# Building a nanobody interface around an acidic residue on uS15

The most distinctive feature of this site is an aspartate on a target helix: a negative charge beside a phenylalanine, on a surface otherwise rich in lysine and arginine. The target is uS15, a small ribosomal subunit protein from Verrucomicrobiota, and the binder is a nanobody. Every structure and outcome below is computed by a predictive model, and none has been tested in the laboratory.

Target, uS15: MTQGIDKQQIIEDFKINPKDTGSSEVQIALVTARIKHLTGHLKLHPKDFHSRKGLIALTNLRRKHLNYLKKKDLEKYNDMLQRLSLRR

Starting nanobody: QVQLVETGGGLVQPGGSLKLSCAASGSTSDIYRMGWYRQAPGKQRELVATMFSGGTTKSEDSVKGRFTISRDNAKNTVYLQMNSLKPEDTAVYYCNARDMASLGSSYWGQGTQVTVSS

Residues are counted straight along each chain as shown. The aspartate is target Asp13. In the starting design, binder Tyr32, Arg33 and Arg98 all engage it, and Phe52 rests against it and target Phe14. Binder Asp30 pairs with target Lys36, while Ser53, Gly54 and Thr56 meet the stretch from Gln82 to Ser85. Met100, Ala101 and Leu103, in the third loop, cover the helix around target Ala33. Each mutant below is compared with the running best, which at first is this starting design.

## p.Tyr32Thr, p.Thr56Val and p.Gly104Ala

Binder Tyr32 hydrogen-bonds to target Asp13 and packs against it and Phe14. Thr56 lies against target Arg83, and Gly104 sits lightly near Gln9 and Ile10. What happens when all three change?

This mutant is predicted to impair binding severely, so the starting design stays. The model finds no placement it trusts, leaving no new contacts to read. Threonine lacks tyrosine's aromatic ring, which may matter beside Phe14, but the three substitutions cannot be separated.

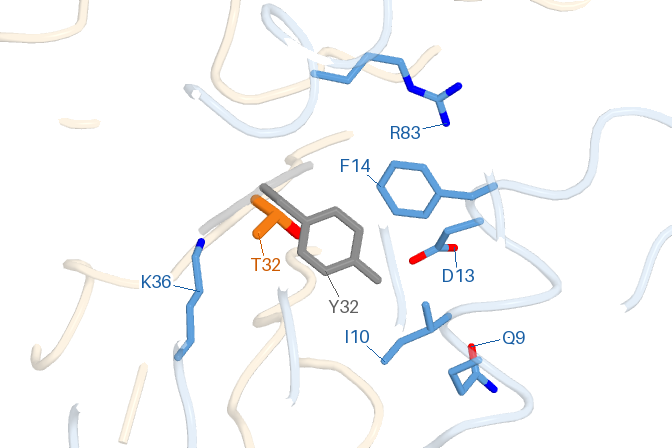
Close-up of p.Tyr32Thr, with the old side chain gray, the new one orange and target residues including Asp13 and Phe14 blue. The close-ups each come from a single predicted structure, whose polar contacts are dashed; some don't hold up in repeat predictions, and the text doesn't count them.

## p.Tyr32Glu, p.Phe52Leu and p.Arg98Ser

Tyr32 is substituted again. Phe52 packs on target Asp13, Phe14 and Arg83; Arg98 forms a salt bridge with Asp13 and a hydrogen bond with Gln9.

The modelled interaction gets much weaker, and the starting design is kept. Again there is no reliable pose. Placing glutamate near Asp13 while removing arginine's positive charge probably creates repulsion, though the loss belongs to the trio.

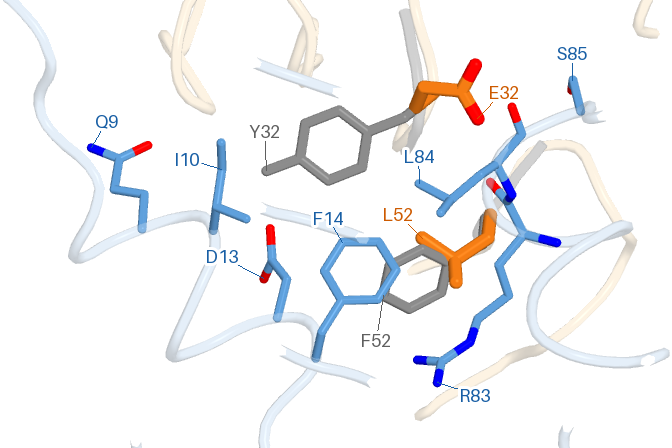
Close-up of p.Tyr32Glu and p.Phe52Leu, laid onto the earlier design's pose, with target Asp13, Phe14 and Arg83 among the residues drawn.

## p.Thr57Ile, p.Met100Ile and p.Leu103Tyr

Thr57 has no steady target contact. Met100 packs on target Phe14, Thr32, Ala33 and Lys36, and Leu103 on Ile5 and Ala33.

This mutant is predicted to improve binding and becomes the running best. Ile100 exchanges Phe14 for Ile10 and keeps its other neighbors. Tyr103 reaches Lys7, Ile10, Leu30, Ala33 and Arg34, and its backbone bonds with that of Ile10. Tyrosine's larger surface may help cover the helix, but the gain is shared among three substitutions.

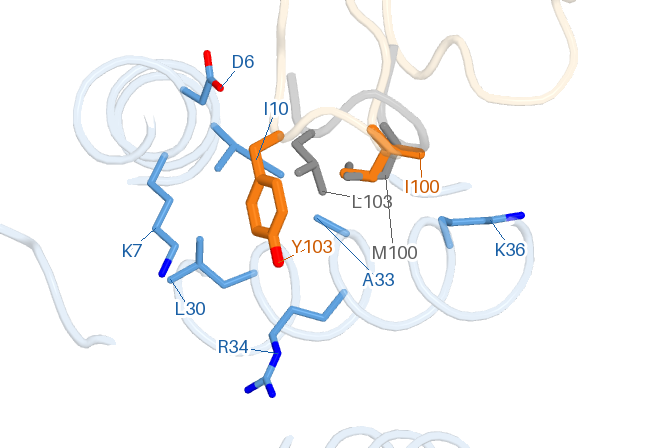
Close-up of p.Met100Ile and p.Leu103Tyr, with target Ile10, Leu30, Ala33 and Lys36 among the residues drawn.

## p.Ser53Asn

Binder Ser53 hydrogen-bonds to target Ser85. This substitution stands alone, so its effect can be read directly.

It is predicted to strengthen binding, and Asn53 is carried forward. Asparagine keeps the bond to Ser85 and also packs on Arg83, plausibly because it is longer yet still polar. The surroundings shift too: Tyr32 gains Ile10, while Gly54 loses its backbone bond with Gln82.

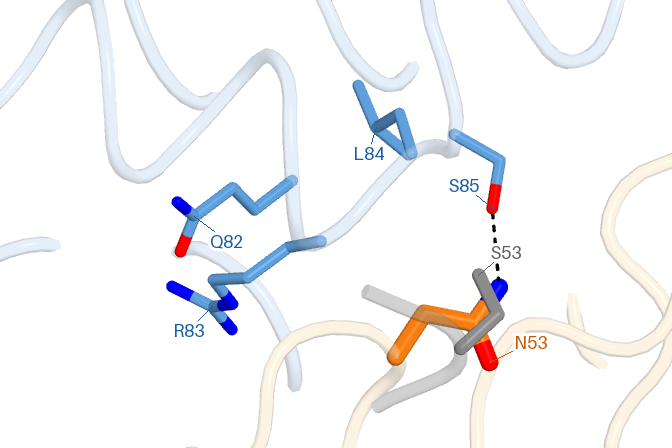
Close-up of p.Ser53Asn, with target Gln82, Arg83, Leu84 and Ser85 drawn.

## p.Thr56Ser, p.Ile57Thr and p.Tyr103Leu

Thr56 now only grazes target Asp79, and Ile57 touches nothing steadily. Tyr103 packs on Ile5, Ala33 and Arg34.

The modelled interaction gets weaker, so the running best is unchanged. Leu103 retains only Ala33, and Tyr32 and Ala101 lose their packing on Ile10 and Lys36. The smaller leucine probably covers less of the helix, although it is not tested alone here.

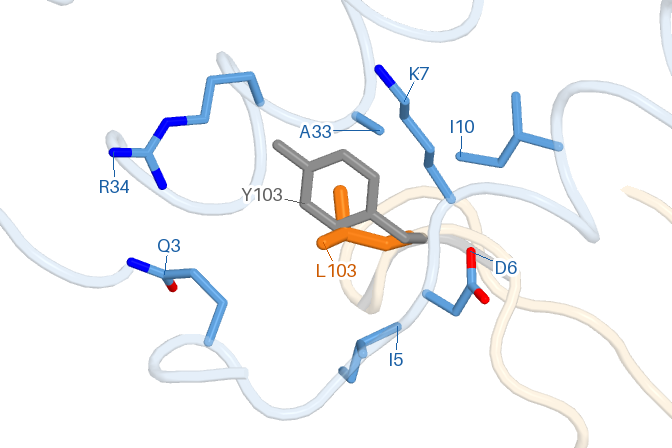
Close-up of p.Tyr103Leu, with target Ile5, Ile10, Ala33 and Arg34 among the residues drawn.

## p.Arg98Tyr, p.Ala101Gly and p.Gly104Arg

Arg98 holds target Asp13 by charge and Gln9 by a hydrogen bond. Ala101 packs on Lys36, and Gly104 lies lightly by Gln9 and Ile10.

This mutant is predicted to weaken binding greatly and is set aside. Tyr98 packs on Gln9 but makes no salt bridge, as expected of an uncharged side chain. Gly101 makes only light contact, Arg104 none that is steady, and Tyr103 loses Ala33 and Arg34. The blame cannot be divided.

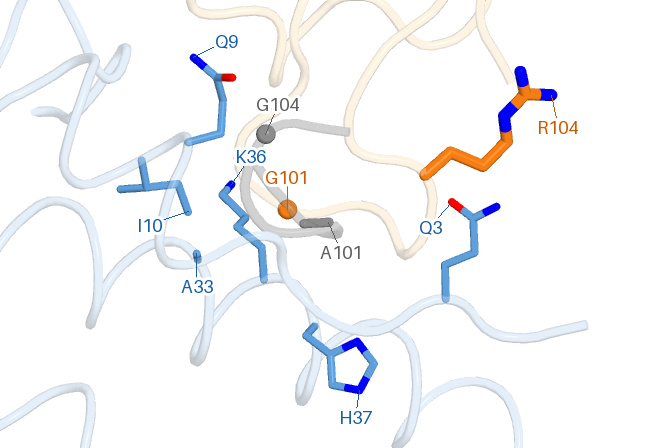
Close-up of p.Ala101Gly and p.Gly104Arg, with target Gln9, Ile10, Ala33 and Lys36 among the residues drawn.

## p.Asn53Phe, p.Arg98Pro and p.Ile100Glu

Asn53 packs on target Arg83 and bonds to Ser85. Arg98 engages Gln9 and Asp13, and Ile100 packs on Ile10, Thr32, Ala33 and Lys36.

Predicted binding is badly impaired, and the running best holds. The model offers no dependable pose. Proline cannot replace arginine's charge, one likely contributor among three.

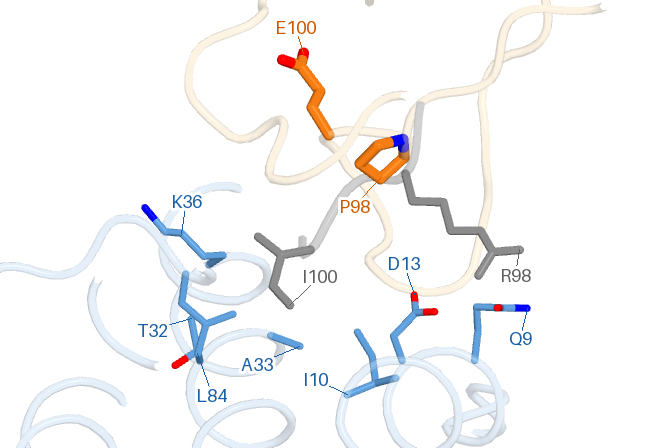
Close-up of p.Arg98Pro and p.Ile100Glu, laid onto the earlier design's pose, with target Gln9, Asp13, Ala33 and Lys36 among the residues drawn.

## p.Asn53Ser, p.Arg98Tyr and p.Tyr103Arg

These positions contact target Arg83 and Ser85, then Gln9 and Asp13, then Ile5, Ala33 and Arg34, respectively.

The modelled interaction becomes far weaker; nothing is carried forward. Ser53 still bonds to Ser85 and to the backbone of Arg83, and Tyr98 packs on Gln9 without the salt bridge. Arg103 leaves the helix for slight contact with Thr2 and Gly4, perhaps because its charge is unwelcome near target Arg34.

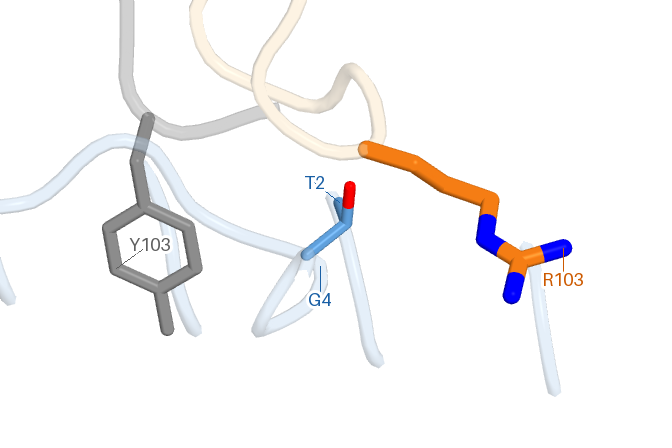
Close-up of p.Tyr103Arg, with the old binder laid onto the new pose and target Thr2 and Gly4 drawn.

## p.Tyr32His, p.Arg33Tyr and p.Tyr103Asp

Tyr32 packs on target Ile10, Asp13 and Phe14 and bonds to Asp13. Arg33 forms a salt bridge with Asp13, and Tyr103 covers Ile5, Ala33 and Arg34.

This mutant is predicted to impair binding heavily, leaving the running best in place. No trustworthy pose emerges. Losing the positive charge of Arg33 opposite Asp13 may contribute, but all three positions change together.

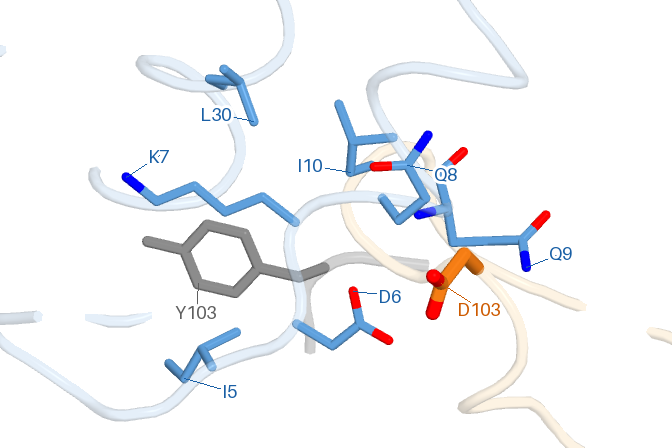
Close-up of p.Tyr103Asp, laid onto the earlier design's pose, with target Ile5, Lys7, Ile10 and Leu30 among the residues drawn.

## p.Gly104Arg

Gly104 lies lightly near target Gln9 and Ile10. Here it changes alone.

Even so, predicted binding weakens greatly, and glycine stays. Arg104 finds no steady partner, Tyr32 loses Ile10, and Asp30 gains packing on Lys36. These modest shifts do not fully explain the drop; arginine's bulk may simply fit poorly where glycine sat.

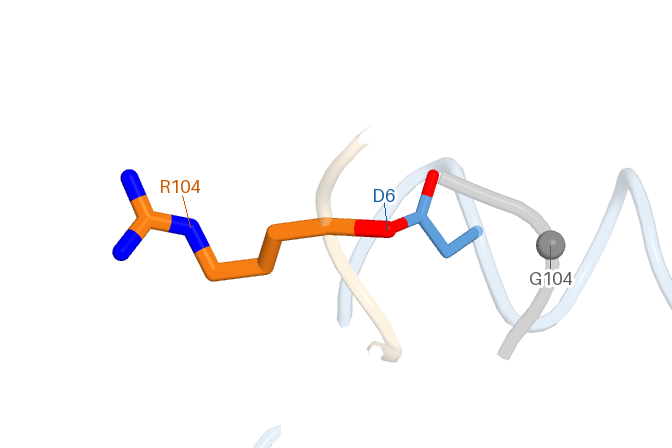
Close-up of p.Gly104Arg, with the old binder laid onto the new pose and target Asp6 drawn.

## p.Ile57Thr, p.Tyr103Leu and p.Ser105Ala

Only Tyr103 has steady contacts here, with target Ile5, Ala33 and Arg34; Ile57 and Ser105 have none.

The mutant is predicted to weaken binding, and the running best survives. Leu103 keeps Ala33 alone, consistent with a smaller side chain covering less surface. The other two still touch nothing steadily, though an indirect effect remains possible.

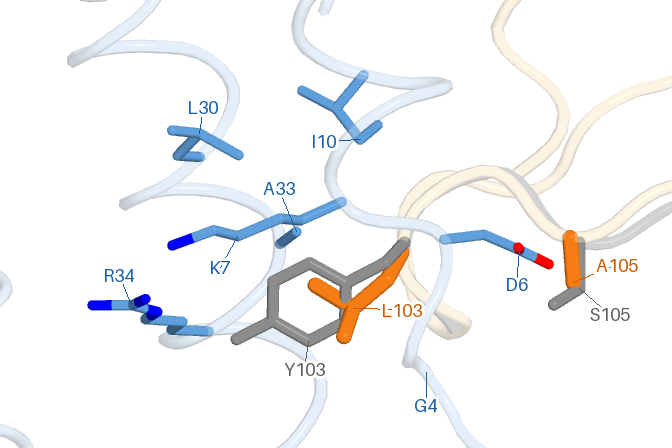
Close-up of p.Tyr103Leu and p.Ser105Ala, with target Ile10, Leu30, Ala33 and Arg34 among the residues drawn.

## p.Arg33Lys, p.Lys58Arg and p.Ser105Ala

Arg33 forms a salt bridge with target Asp13. Lys58 comes lightly near Glu12 and Asp13, and Ser105 has no steady contact.

This mutant is predicted to improve binding, and all three substitutions enter the running best. Lys33 keeps the salt bridge and packs on Asp13, as its retained positive charge allows. Phe52 gains Phe14, but Arg98 loses its salt bridge. The contacts do not show which substitution helps.

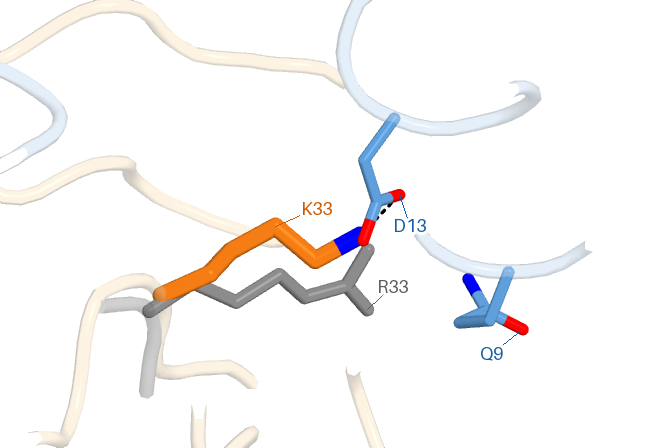
Close-up of p.Arg33Lys, with target Gln9 and Asp13 drawn.

## p.Lys33Arg, p.Asn53Ile and p.Tyr103Leu

Lys33 holds target Asp13, Asn53 engages Arg83 and Ser85, and Tyr103 packs on Ile5, Ile10, Ala33 and Arg34.

The modelled interaction gets much weaker, so the running best remains. Arg33 preserves both contacts with Asp13. Ile53, whose side chain cannot hydrogen-bond, makes only light contact, and Leu103 packs on Asp6 and Ala33. Losing polarity at 53 is a plausible part of the combined loss.

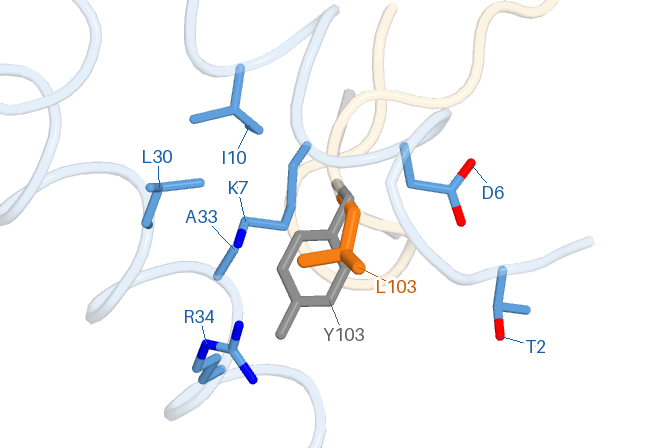
Close-up of p.Tyr103Leu, with target Asp6, Ile10, Leu30 and Ala33 among the residues drawn.

## p.Asn53Ser, p.Ile100Phe and p.Tyr103Leu

Asn53 and Tyr103 are substituted again, alongside Ile100, which packs on target Ile10, Thr32, Ala33, Lys36 and Leu84.

Binding is predicted to suffer a large loss, and the mutant is dropped. Phe100 gains Phe14 but gives up Ile10; Leu103 touches Asp6, Ala33 and His37. Ser53 keeps its bond to Ser85, and Arg98 regains its salt bridge. With so many contacts present, the size of the loss is not explained.

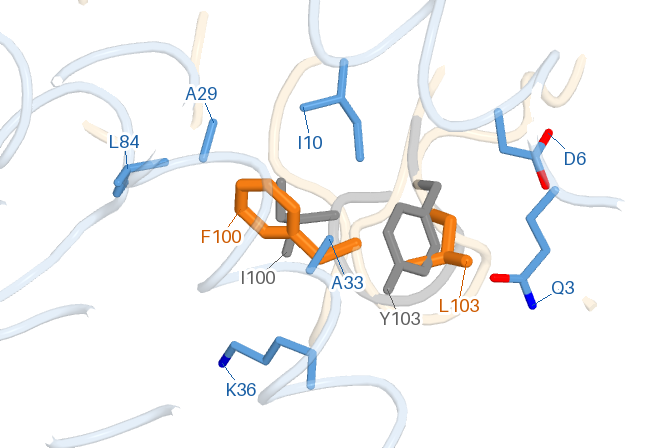
Close-up of p.Ile100Phe and p.Tyr103Leu, with target Ile10, Ala33, Lys36 and Leu84 among the residues drawn.

## p.Asp30Asn, p.Arg98Leu and p.Tyr103Leu

Asp30 pairs by charge with target Lys36, Arg98 bonds to and packs on Gln9, and Tyr103 covers the helix.

This mutant is predicted to impair binding strongly, and the running best is retained. Asn30 keeps only a hydrogen bond to Lys36, while Leu98 packs on Gln9 without one. Leu103 still packs on Ile5 and Ala33. Lost charge and polarity probably contribute, in unknown shares.

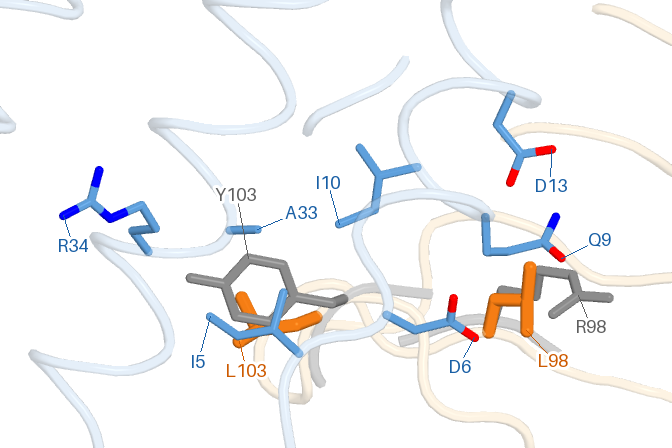
Close-up of p.Arg98Leu and p.Tyr103Leu, with target Ile5, Gln9, Asp13 and Ala33 among the residues drawn.

## p.Tyr32Phe, p.Phe52Ile and p.Ala101Leu

Tyr32 bonds to target Asp13 and packs on Ile10 and Phe14. Phe52 packs on Asp13, Phe14 and Arg83, and Ala101 on Lys36.

Predicted binding falls sharply, and none of the three is adopted. There is no reliable pose. Phenylalanine lacks the hydroxyl needed for tyrosine's side-chain hydrogen bond, but its share of the loss is unknown.

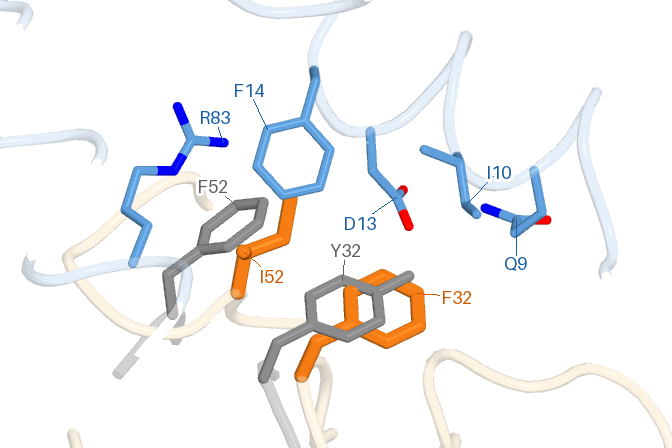
Close-up of p.Tyr32Phe and p.Phe52Ile, with target Ile10, Asp13, Phe14 and Arg83 among the residues drawn.

## The best design and what this target wants

The overall best is the mutant that brought in Lys33, Arg58 and Ala105, on top of Asn53, Ile57, Ile100 and Tyr103. It is predicted to bind far better than the starting design.

Final nanobody: QVQLVETGGGLVQPGGSLKLSCAASGSTSDIYKMGWYRQAPGKQRELVATMFNGGTIRSEDSVKGRFTISRDNAKNTVYLQMNSLKPEDTAVYYCNARDIASYGASYWGQGTQVTVSS

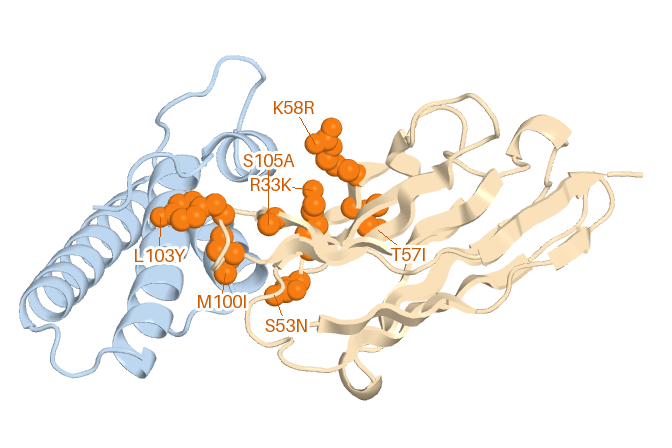
The whole final complex, with the target pale blue, the binder pale orange and the side chains that differ from the start shown as orange spheres.

Around target Asp13, the predictions favor a positive charge at binder position 33, where lysine and arginine both keep the salt bridge, and tyrosine at 32. Phe52 and Arg98 are also best kept: every mutant replacing either fares far worse, though always alongside other substitutions. Asp30 suits target Lys36 for its opposite charge.

By target Arg83 and Ser85, position 53 wants a polar side chain with some reach. Asparagine's advantage over serine is the clearest gain, because it was tested alone.

Over the helix around target Ala33, the predictions favor isoleucine at 100, small alanine at 101 and broad, aromatic tyrosine at 103. Leucine, arginine and aspartate at 103 all appear in weaker mutants, but never alone. Finally, leave Gly104 as it is: arginine there is predicted to be very harmful by itself, even though glycine makes little contact.